Side-chain changes in a nanobody designed against an ArnR1-like domain

The target was an ArnR1-like winged helix-turn-helix domain-containing protein from a Candidatus Bathyarchaeota archaeon.

Target sequence: MGDAIGAILRLLEDGEWHDINEILAVTRLSREGLLKVLKFLESFGFIVISSENGCVMLREEVRELLLRIQRRAGCSTGC

Starting nanobody, numbered sequentially along the chain: QVQLQESGGGLVQAGGSLRLSCVASGRTAGLDDMVWFRQAPGKERKFVAAIEDGRTSYAESVKGRFTISRDNAKNTVHLQMNSLKPEDTAVYYCHSEDDDTGEHYWGKGTQVTVSS

Predicted complex (target, then binder):
């Protein structure tokens, strides 16, 4: 479960919409399992789900937070 | 119990076209989605296009150039690739998940090489 959540968040870090079937293939979850994880992430405010278009995106404020964490953790020769 | 087989790859010059096919055989009743991915040498596998119940979606890098379609009677999905660029060079894989069993199926892949 944690591996699947991490994989989803990593996929969504580009700030773009991603097809639910793309996410299904990447995570190797059953469709039922994926929908449960996505509903969980939506209920906690991590993602936006477009049911009409069958796609998912990371909420902007969450994406900005994740990018700040990466900068602190991933600082390299340029700092 | 399901086998996916890609075909239609090859060598083509930039600006050219190819049409890929993915044929599903075996126990296909639960296969409602079909997804194309591609993998360039040394890179991770990337989403290209998906079709589910007539709904289609595309990676931004291929929108307007690639078209995914399905032959309902033949359990076959096609990827029409136009205006090909060298960056489209990759092994192209098709994928489906059996909605009844949750099992994931991948084809063996077909090589597309676009020369400039």
């Amino acid at each position: 479960m944690g591996d699947a959540i991490g994989a989803i968040l990593r996929l969504l870090e580009d700030g773009e919409w991603h097809d639910i079937n793309e996410i299904l293939a990447v995570t190797r979850l059953s469709r039922e399992g994926l929908l449960k994880v996505l509903k969980f992430l939506e209920s906690f405010g991590f993602i936006v789900i477009s049911s009409e278009n069958g796609c998912v995106m990371l909420r902007e404020e969450v994406r900005e937070l994740l990018l700040r964490i990466q900068r602190r953790a991933g600082c390299s020769t340029g700092c | 119990q399901v086998q996916l087989q890609e075909s239609g790859g090859g060598l083509v010059q930039a600006g050219g076209s190819l049409r890929l096919s993915c044929v599903a055989s075996g126990r296909t009743a639960g296969l409602d989605d079909m997804v194309w991915f591609r993998q360039a040498p040394g890179k991770e596998r990337k989403f290209v296009a998906a079709i589910e119940d007539g709904r289609t979606s595309y990676a931004e890098s291929v929108k307007g150039r690639f078209t995914i379609s399905r032959d309902n009677a033949k359990n076959t999905v096609h990827l029409q690739m136009n205006s090909l660029k060298p960056e489209d060079t990759a092994v192209y894989y098709c994928h489906s998940e059996d909605d009844d069993t949750g099992e994931h199926y991948w084809g063996k892949g077909t090589q597309v090489t676009v020369s400039s």

All structures and binding outcomes described here were computed, and none was measured.

Step 1. The change was S to N at position 57, in the binder's CDR2. The serine had rested against the target's loop residue D19 and formed a hydrogen bond with it. In short, the prediction was better binding, and the variant became the running best. N57 kept both interactions and added a hydrogen bond to the backbone of the target's N53, while the binder's A50 came into contact with D19. The amide probably had the reach and the bonding groups to engage two target loops at once.

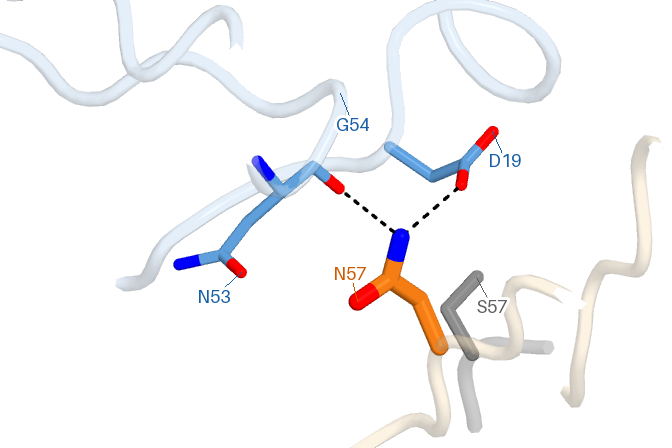
S to N at position 57 near the target's D19, N53 and G54, with the old side chain gray, the new one orange and the target's residues blue. Here and below, any dashes link polar atoms that lie close in one sampled model; only those that persist from model to model count as bonds in the text.

Step 2. The change was R to K at position 55, also in CDR2, where the arginine lay against the target's N53 and G54. With lysine, the binder was predicted to grip the target less well, and the running best stood. K55 still touched N53 but no longer met G54. Since the positive charge was preserved, the loss may have come from shape: the broad, flat end of arginine can cover more surface than the narrow tip of lysine.

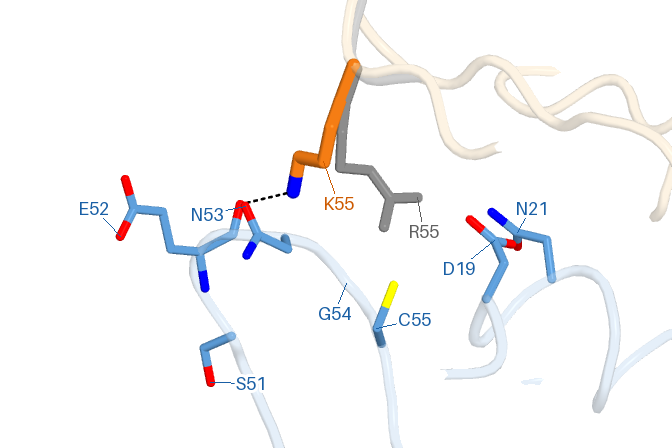
R to K at position 55, with the target's D19, N21 and S51 through C55.

Step 3. The change was V to S at position 35, in CDR1. The valine had sat against N21, in a target helix. Relative to the running best, serine greatly weakened the predicted association, and it was not kept. S35 made no consistent contact with the target. The effect also spread, as the binder's F37 lost E22 and V26 and its A50 lost D19. The branched, nonpolar valine had probably helped to seat this whole face of the binder against the helix.

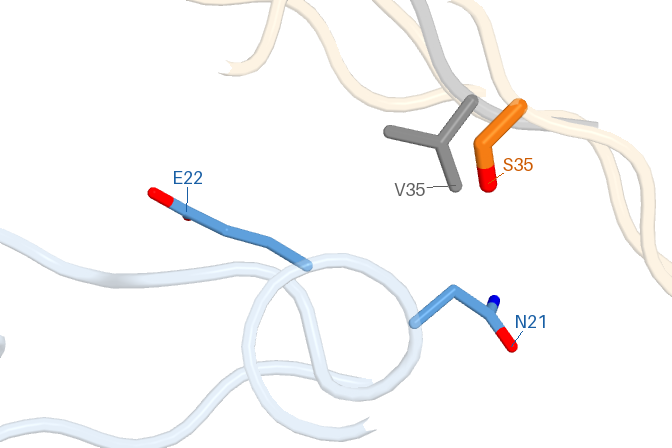
V to S at position 35, beside the target's N21 and E22.

Step 4. The change was G to D at position 102, in CDR3, where the glycine only grazed the target's loop residue S30. This left the design a stronger binder in the model, and it became the running best, now carrying N57 and D102. The aspartate settled against S30. A side chain at a position that had lacked one probably turned a marginal contact into a useful one. Its negative charge may also have suited the neighborhood of the target's R31, although no salt bridge between them appeared.

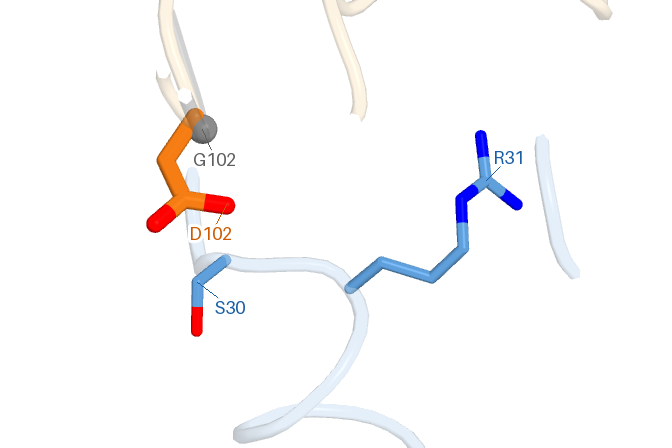
G to D at position 102, beside the target's S30 and R31.

Step 5. The change was D to V at position 33, in CDR1. The aspartate had touched the target's N21 and formed a salt bridge with its R31. Under this change, predicted binding was worse, and D33 was retained. Valine kept the contact with N21 but could not pair with R31. Elsewhere, the binder's A50 parted from D19 and its R55 from G54. A likely reason was that a nonpolar group had been placed by two polar target side chains while offering a hydrogen bond to neither.

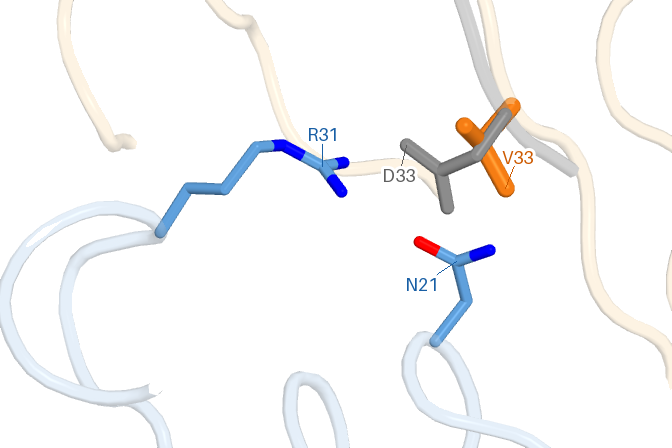
D to V at position 33, with the target's N21 and R31.

Step 6. The change was N to Q at position 57. The asparagine had lain against the target's D19, with hydrogen bonds to that residue and to the backbone of N53. The glutamine variant was predicted to bind far worse and was set aside. It could not be placed reliably on the target, so no new contacts could be assigned. Glutamine carries the same amide one carbon farther out, which suggested that the site was sensitive to length as well as to polarity.

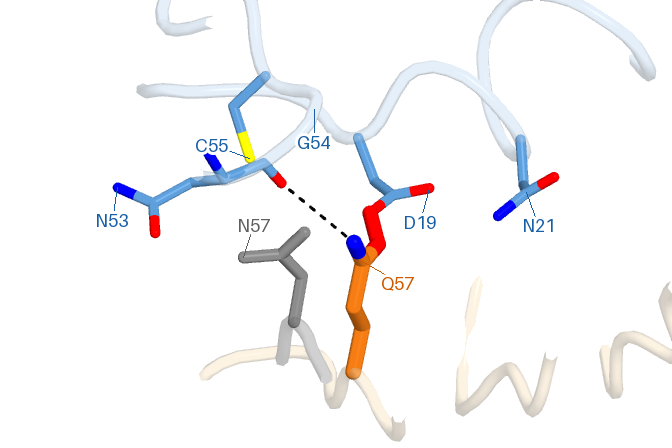
N to Q at position 57, with the target's D19, N21, N53, G54 and C55.

Step 7. Two changes were made in CDR2: E to A at position 52 and N to G at position 57. The binder's E52 had formed a hydrogen bond with the target's N21 and a salt bridge with R31, while N57 had linked D19 and N53. The prediction, in brief, was far worse binding, and neither change was kept. No dependable arrangement of the complex emerged. Alanine and glycine could supply none of those side-chain bonds, a plausible cause, but the loss could not be divided between the two positions.

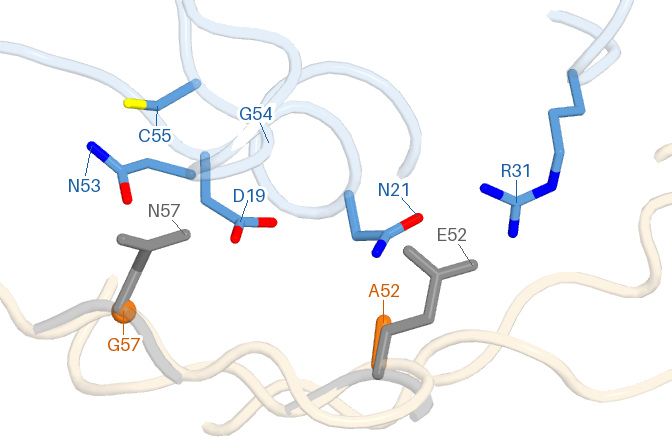
E to A at position 52 and N to G at position 57, laid onto the earlier design's pose near the target's D19, N21, R31 and N53.

Step 8. The changes were V to A at position 35 and R to T at position 55. The valine had contacted the target's N21, and the arginine its N53 and G54. With this pair, the binder's modelled grip was much poorer, and the running best stood. Its position on the target was left uncertain. Both replacements were smaller than the originals, and both positions had already responded badly in steps 2 and 3, so lost surface contact at either could have been responsible.

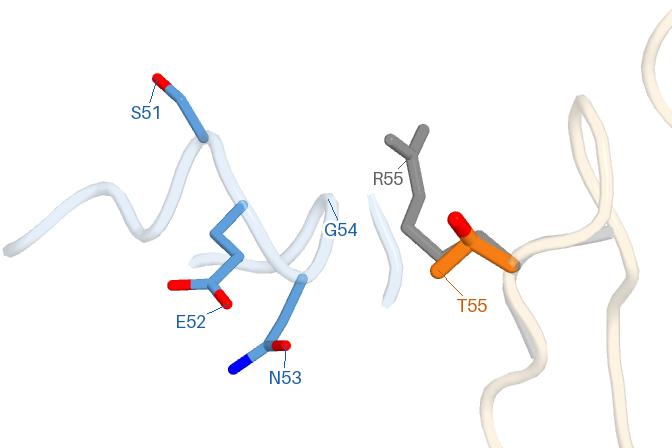
R to T at position 55, laid onto the earlier design's pose beside the target's S51, E52, N53 and G54.

Step 9. The changes were E to D at position 52 and, in CDR3, D to N at position 99. Both original residues had formed salt bridges with the target's R31, and the glutamate had also bonded to N21. Relative to the running best, the pair hardly altered the predicted association and was not adopted. The shorter D52 kept a hydrogen bond to N21 but lost R31, while N99 held R31 through a hydrogen bond. Two salt bridges were thus given up at little apparent cost, perhaps because the binder's D33 and E97 still supplied negative charge nearby.

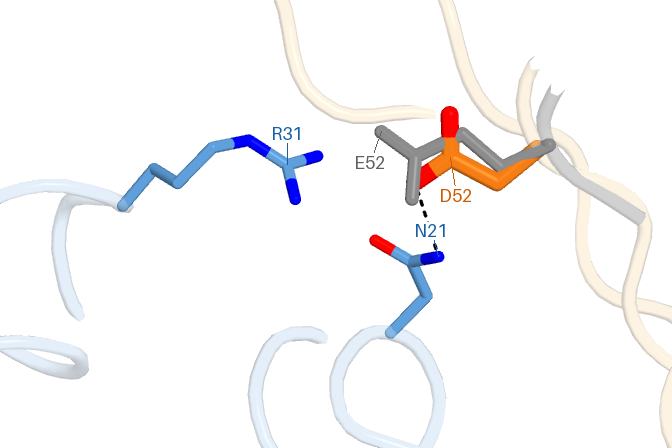
E to D at position 52, with the target's N21 and R31.

Step 10. The changes were D to L at position 33 and D to N at position 99. Each aspartate had paired with the target's R31, and D33 had also touched N21. The two changes left a much weaker binder by prediction, and both were dropped. The model gave no trustworthy picture of the new contacts. Because N99 had been tolerated in step 9 and a nonpolar residue at 33 had fared poorly in step 5, leucine was the likelier culprit, though it was never tested alone.

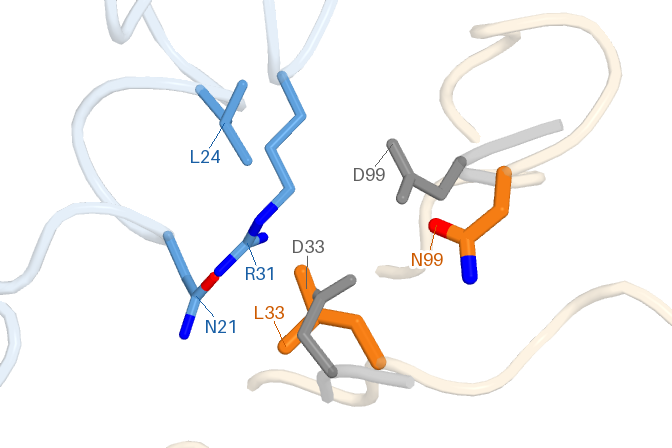
D to L at position 33 and D to N at position 99, with the target's N21, L24 and R31.

Step 11. The changes were N to R at position 57 and, in CDR3, H to R at position 104. N57 had bridged the target's D19 and N53. H104 had nestled against L24 and R28 and formed hydrogen bonds with the backbone of R28 and L29. Under these changes, computed binding was far worse, and the running best was unchanged. No binding mode was well supported. Arginine may have been too long for either set of short-range bonds, and at 104 it would also have brought positive charge toward the target's R28.

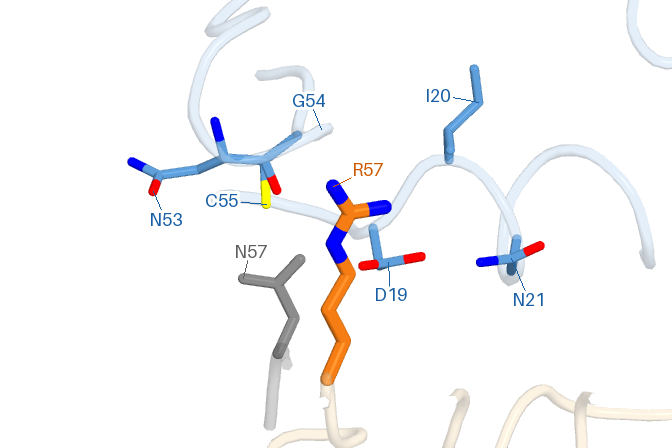
N to R at position 57, with the target's D19, I20, N21, N53 and G54.

Step 12. Two changes were made in CDR3: D to Y at position 102 and H to Q at position 104. The aspartate had rested on the target's S30, and the histidine had engaged L24, R28 and L29. This variant was expected to bind the target far worse and was not carried forward. Its placement was too uncertain for contacts to be read. Tyrosine may have been too bulky, or glutamine may have failed to reproduce the fit of the histidine ring; the step did not separate these possibilities.

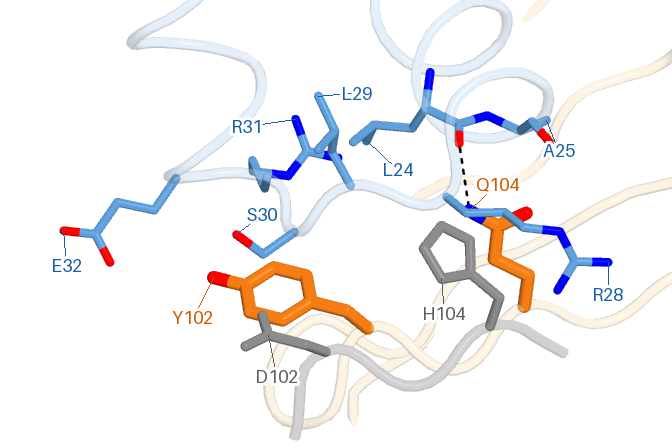
D to Y at position 102 and H to Q at position 104, with the target's L24, A25 and R28 through E32.

Step 13. The changes were D to S at position 33 and E to S at position 52. Both acids had contacted the target's N21 and formed salt bridges with R31. The short answer from the model was little or no change in binding, and the running best stood. S33 lay against N21 and gained a hydrogen bond to it, whereas S52 only brushed it. Neither salt bridge survived. This suggested that the trouble with valine and leucine at 33 had been their nonpolar character or bulk more than the missing charge.

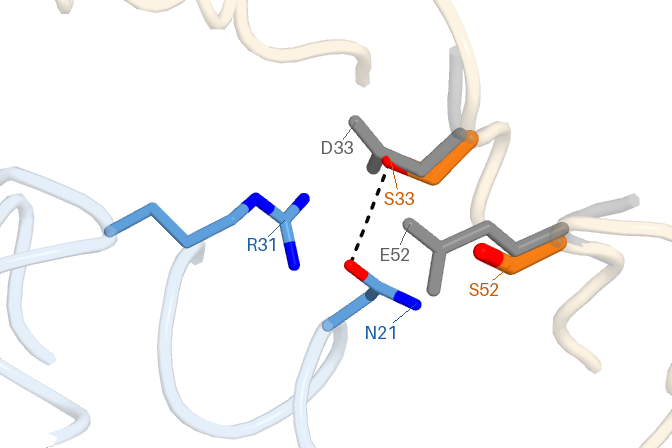
D to S at positions 33 and E to S at position 52, with the target's N21 and R31.

Step 14. The change was N to L at position 57, where the asparagine had bonded to the target's D19 and the backbone of N53. With leucine, the binder was predicted to hold the target far less well, and N57 stayed. The complex could not be modelled with confidence. Leucine resembles asparagine in outline but cannot form side-chain hydrogen bonds. Together with step 6, this implied that the site needed both a short side chain and a polar one.

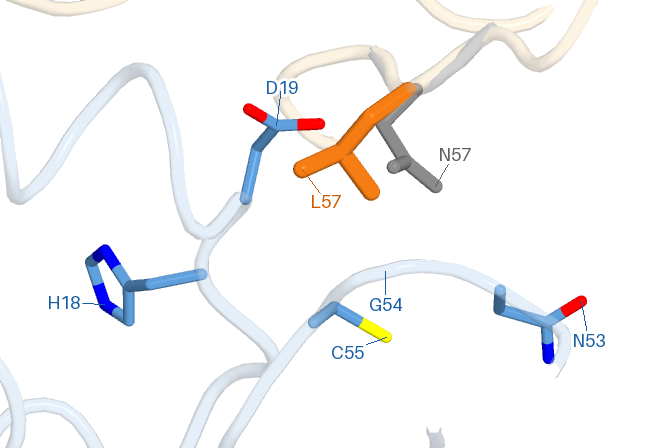
N to L at position 57, laid onto the earlier design's pose near the target's H18, D19, N53 and G54.

Step 15. The change was H to T at position 104. The histidine had leaned on the target's L24 and R28 and bonded to the backbone of R28 and L29. Relative to the running best, threonine sharply weakened the modelled association and was rejected. No reliable binding position was found. This step isolated position 104, which steps 11 and 12 had not. The histidine ring probably combined a flat contact surface with well-placed nitrogens in a way that none of its replacements matched.

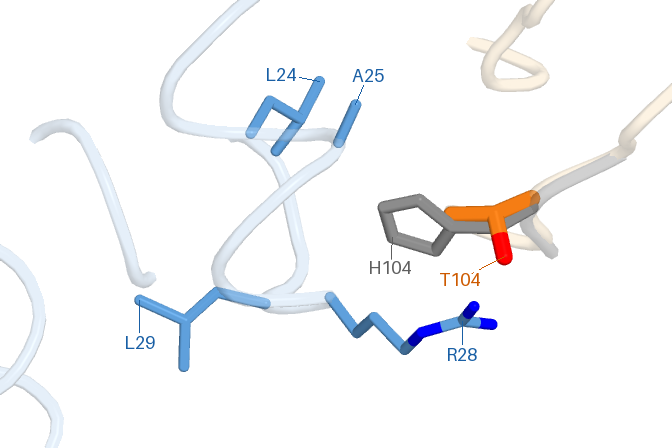
H to T at position 104, laid onto the earlier design's pose beside the target's L24, A25, R28 and L29.

Step 16. The changes were E to H at position 52 and, in CDR3, E to N at position 97. Both glutamates had formed salt bridges with the target's R31; the first had also bonded to N21, and the second had touched L24. The pair left the design a stronger binder in the prediction, and it became the running best. H52 lay against N21, N97 kept the contact with L24, and the binder's D99 now pressed against R31. Thinning the cluster of acids around one arginine may have eased their mutual repulsion. However, removing charges had brought no gain in steps 9 and 13, so the contacts did not fully explain the result, and neither change could be credited alone.

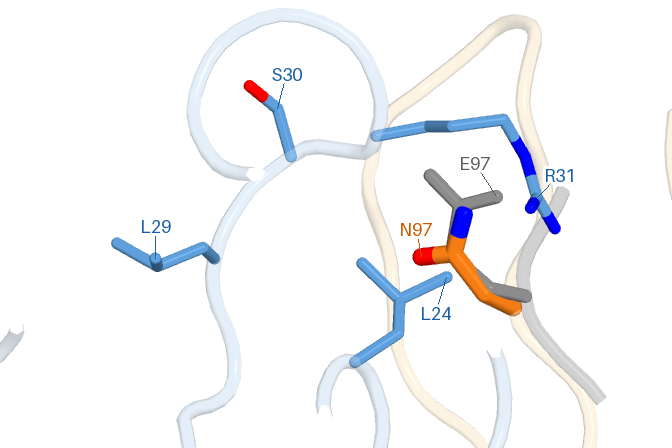
E to N at position 97, with the target's L24, L29, S30 and R31.

The best design overall was that of step 16, carrying H52, N57, N97 and D102. It was predicted to bind far better than the starting nanobody, and its interface was modelled with confidence.

Final sequence: QVQLQESGGGLVQAGGSLRLSCVASGRTAGLDDMVWFRQAPGKERKFVAAIHDGRTNYAESVKGRFTISRDNAKNTVHLQMNSLKPEDTAVYYCHSNDDDTDEHYWGKGTQVTVSS

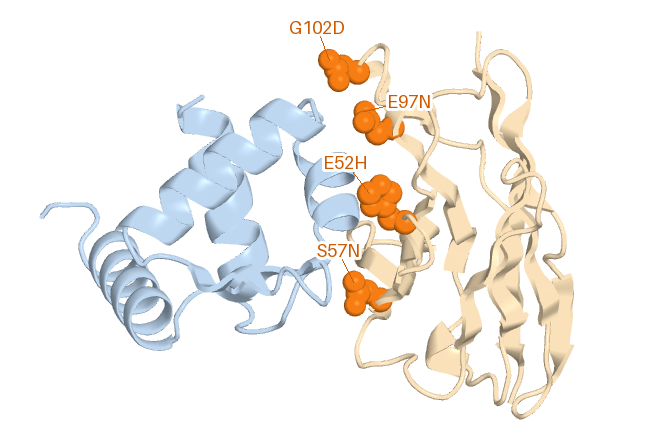
The whole final complex, with the target pale blue, the binder pale orange and the side chains that differ from the start as orange spheres.

The predictions favored a binder that covered the target's helix from N21 to V26 with nonpolar and aromatic side chains. Valine at 35 and histidine at 52 met N21, and smaller residues at 35 fared badly. The binder's F37, F47, H95 and W106 covered E22, A25 and V26 between them, although these four were never varied.

On either side of that helix, the predictions favored closely fitted polar groups. Position 57 did best with asparagine, linking the target's D19 to the backbone of N53; serine served less well, and longer or nonpolar side chains were best avoided. Arginine was preferred to lysine at 55, against N53 and G54. At the other edge, histidine at 104 bonded to the backbone of R28 and L29, and every variant lacking it fared far worse. Aspartate at 102 improved on glycine against S30.

Around the target's R31, the predictions did not reward sheer number of salt bridges. The best design kept those from D33 and D99 and did without acids at 52 and 97. Position 33 favored a small polar side chain over a nonpolar one. One possible repulsion, between the binder's E60 and the target's E16, remained untested.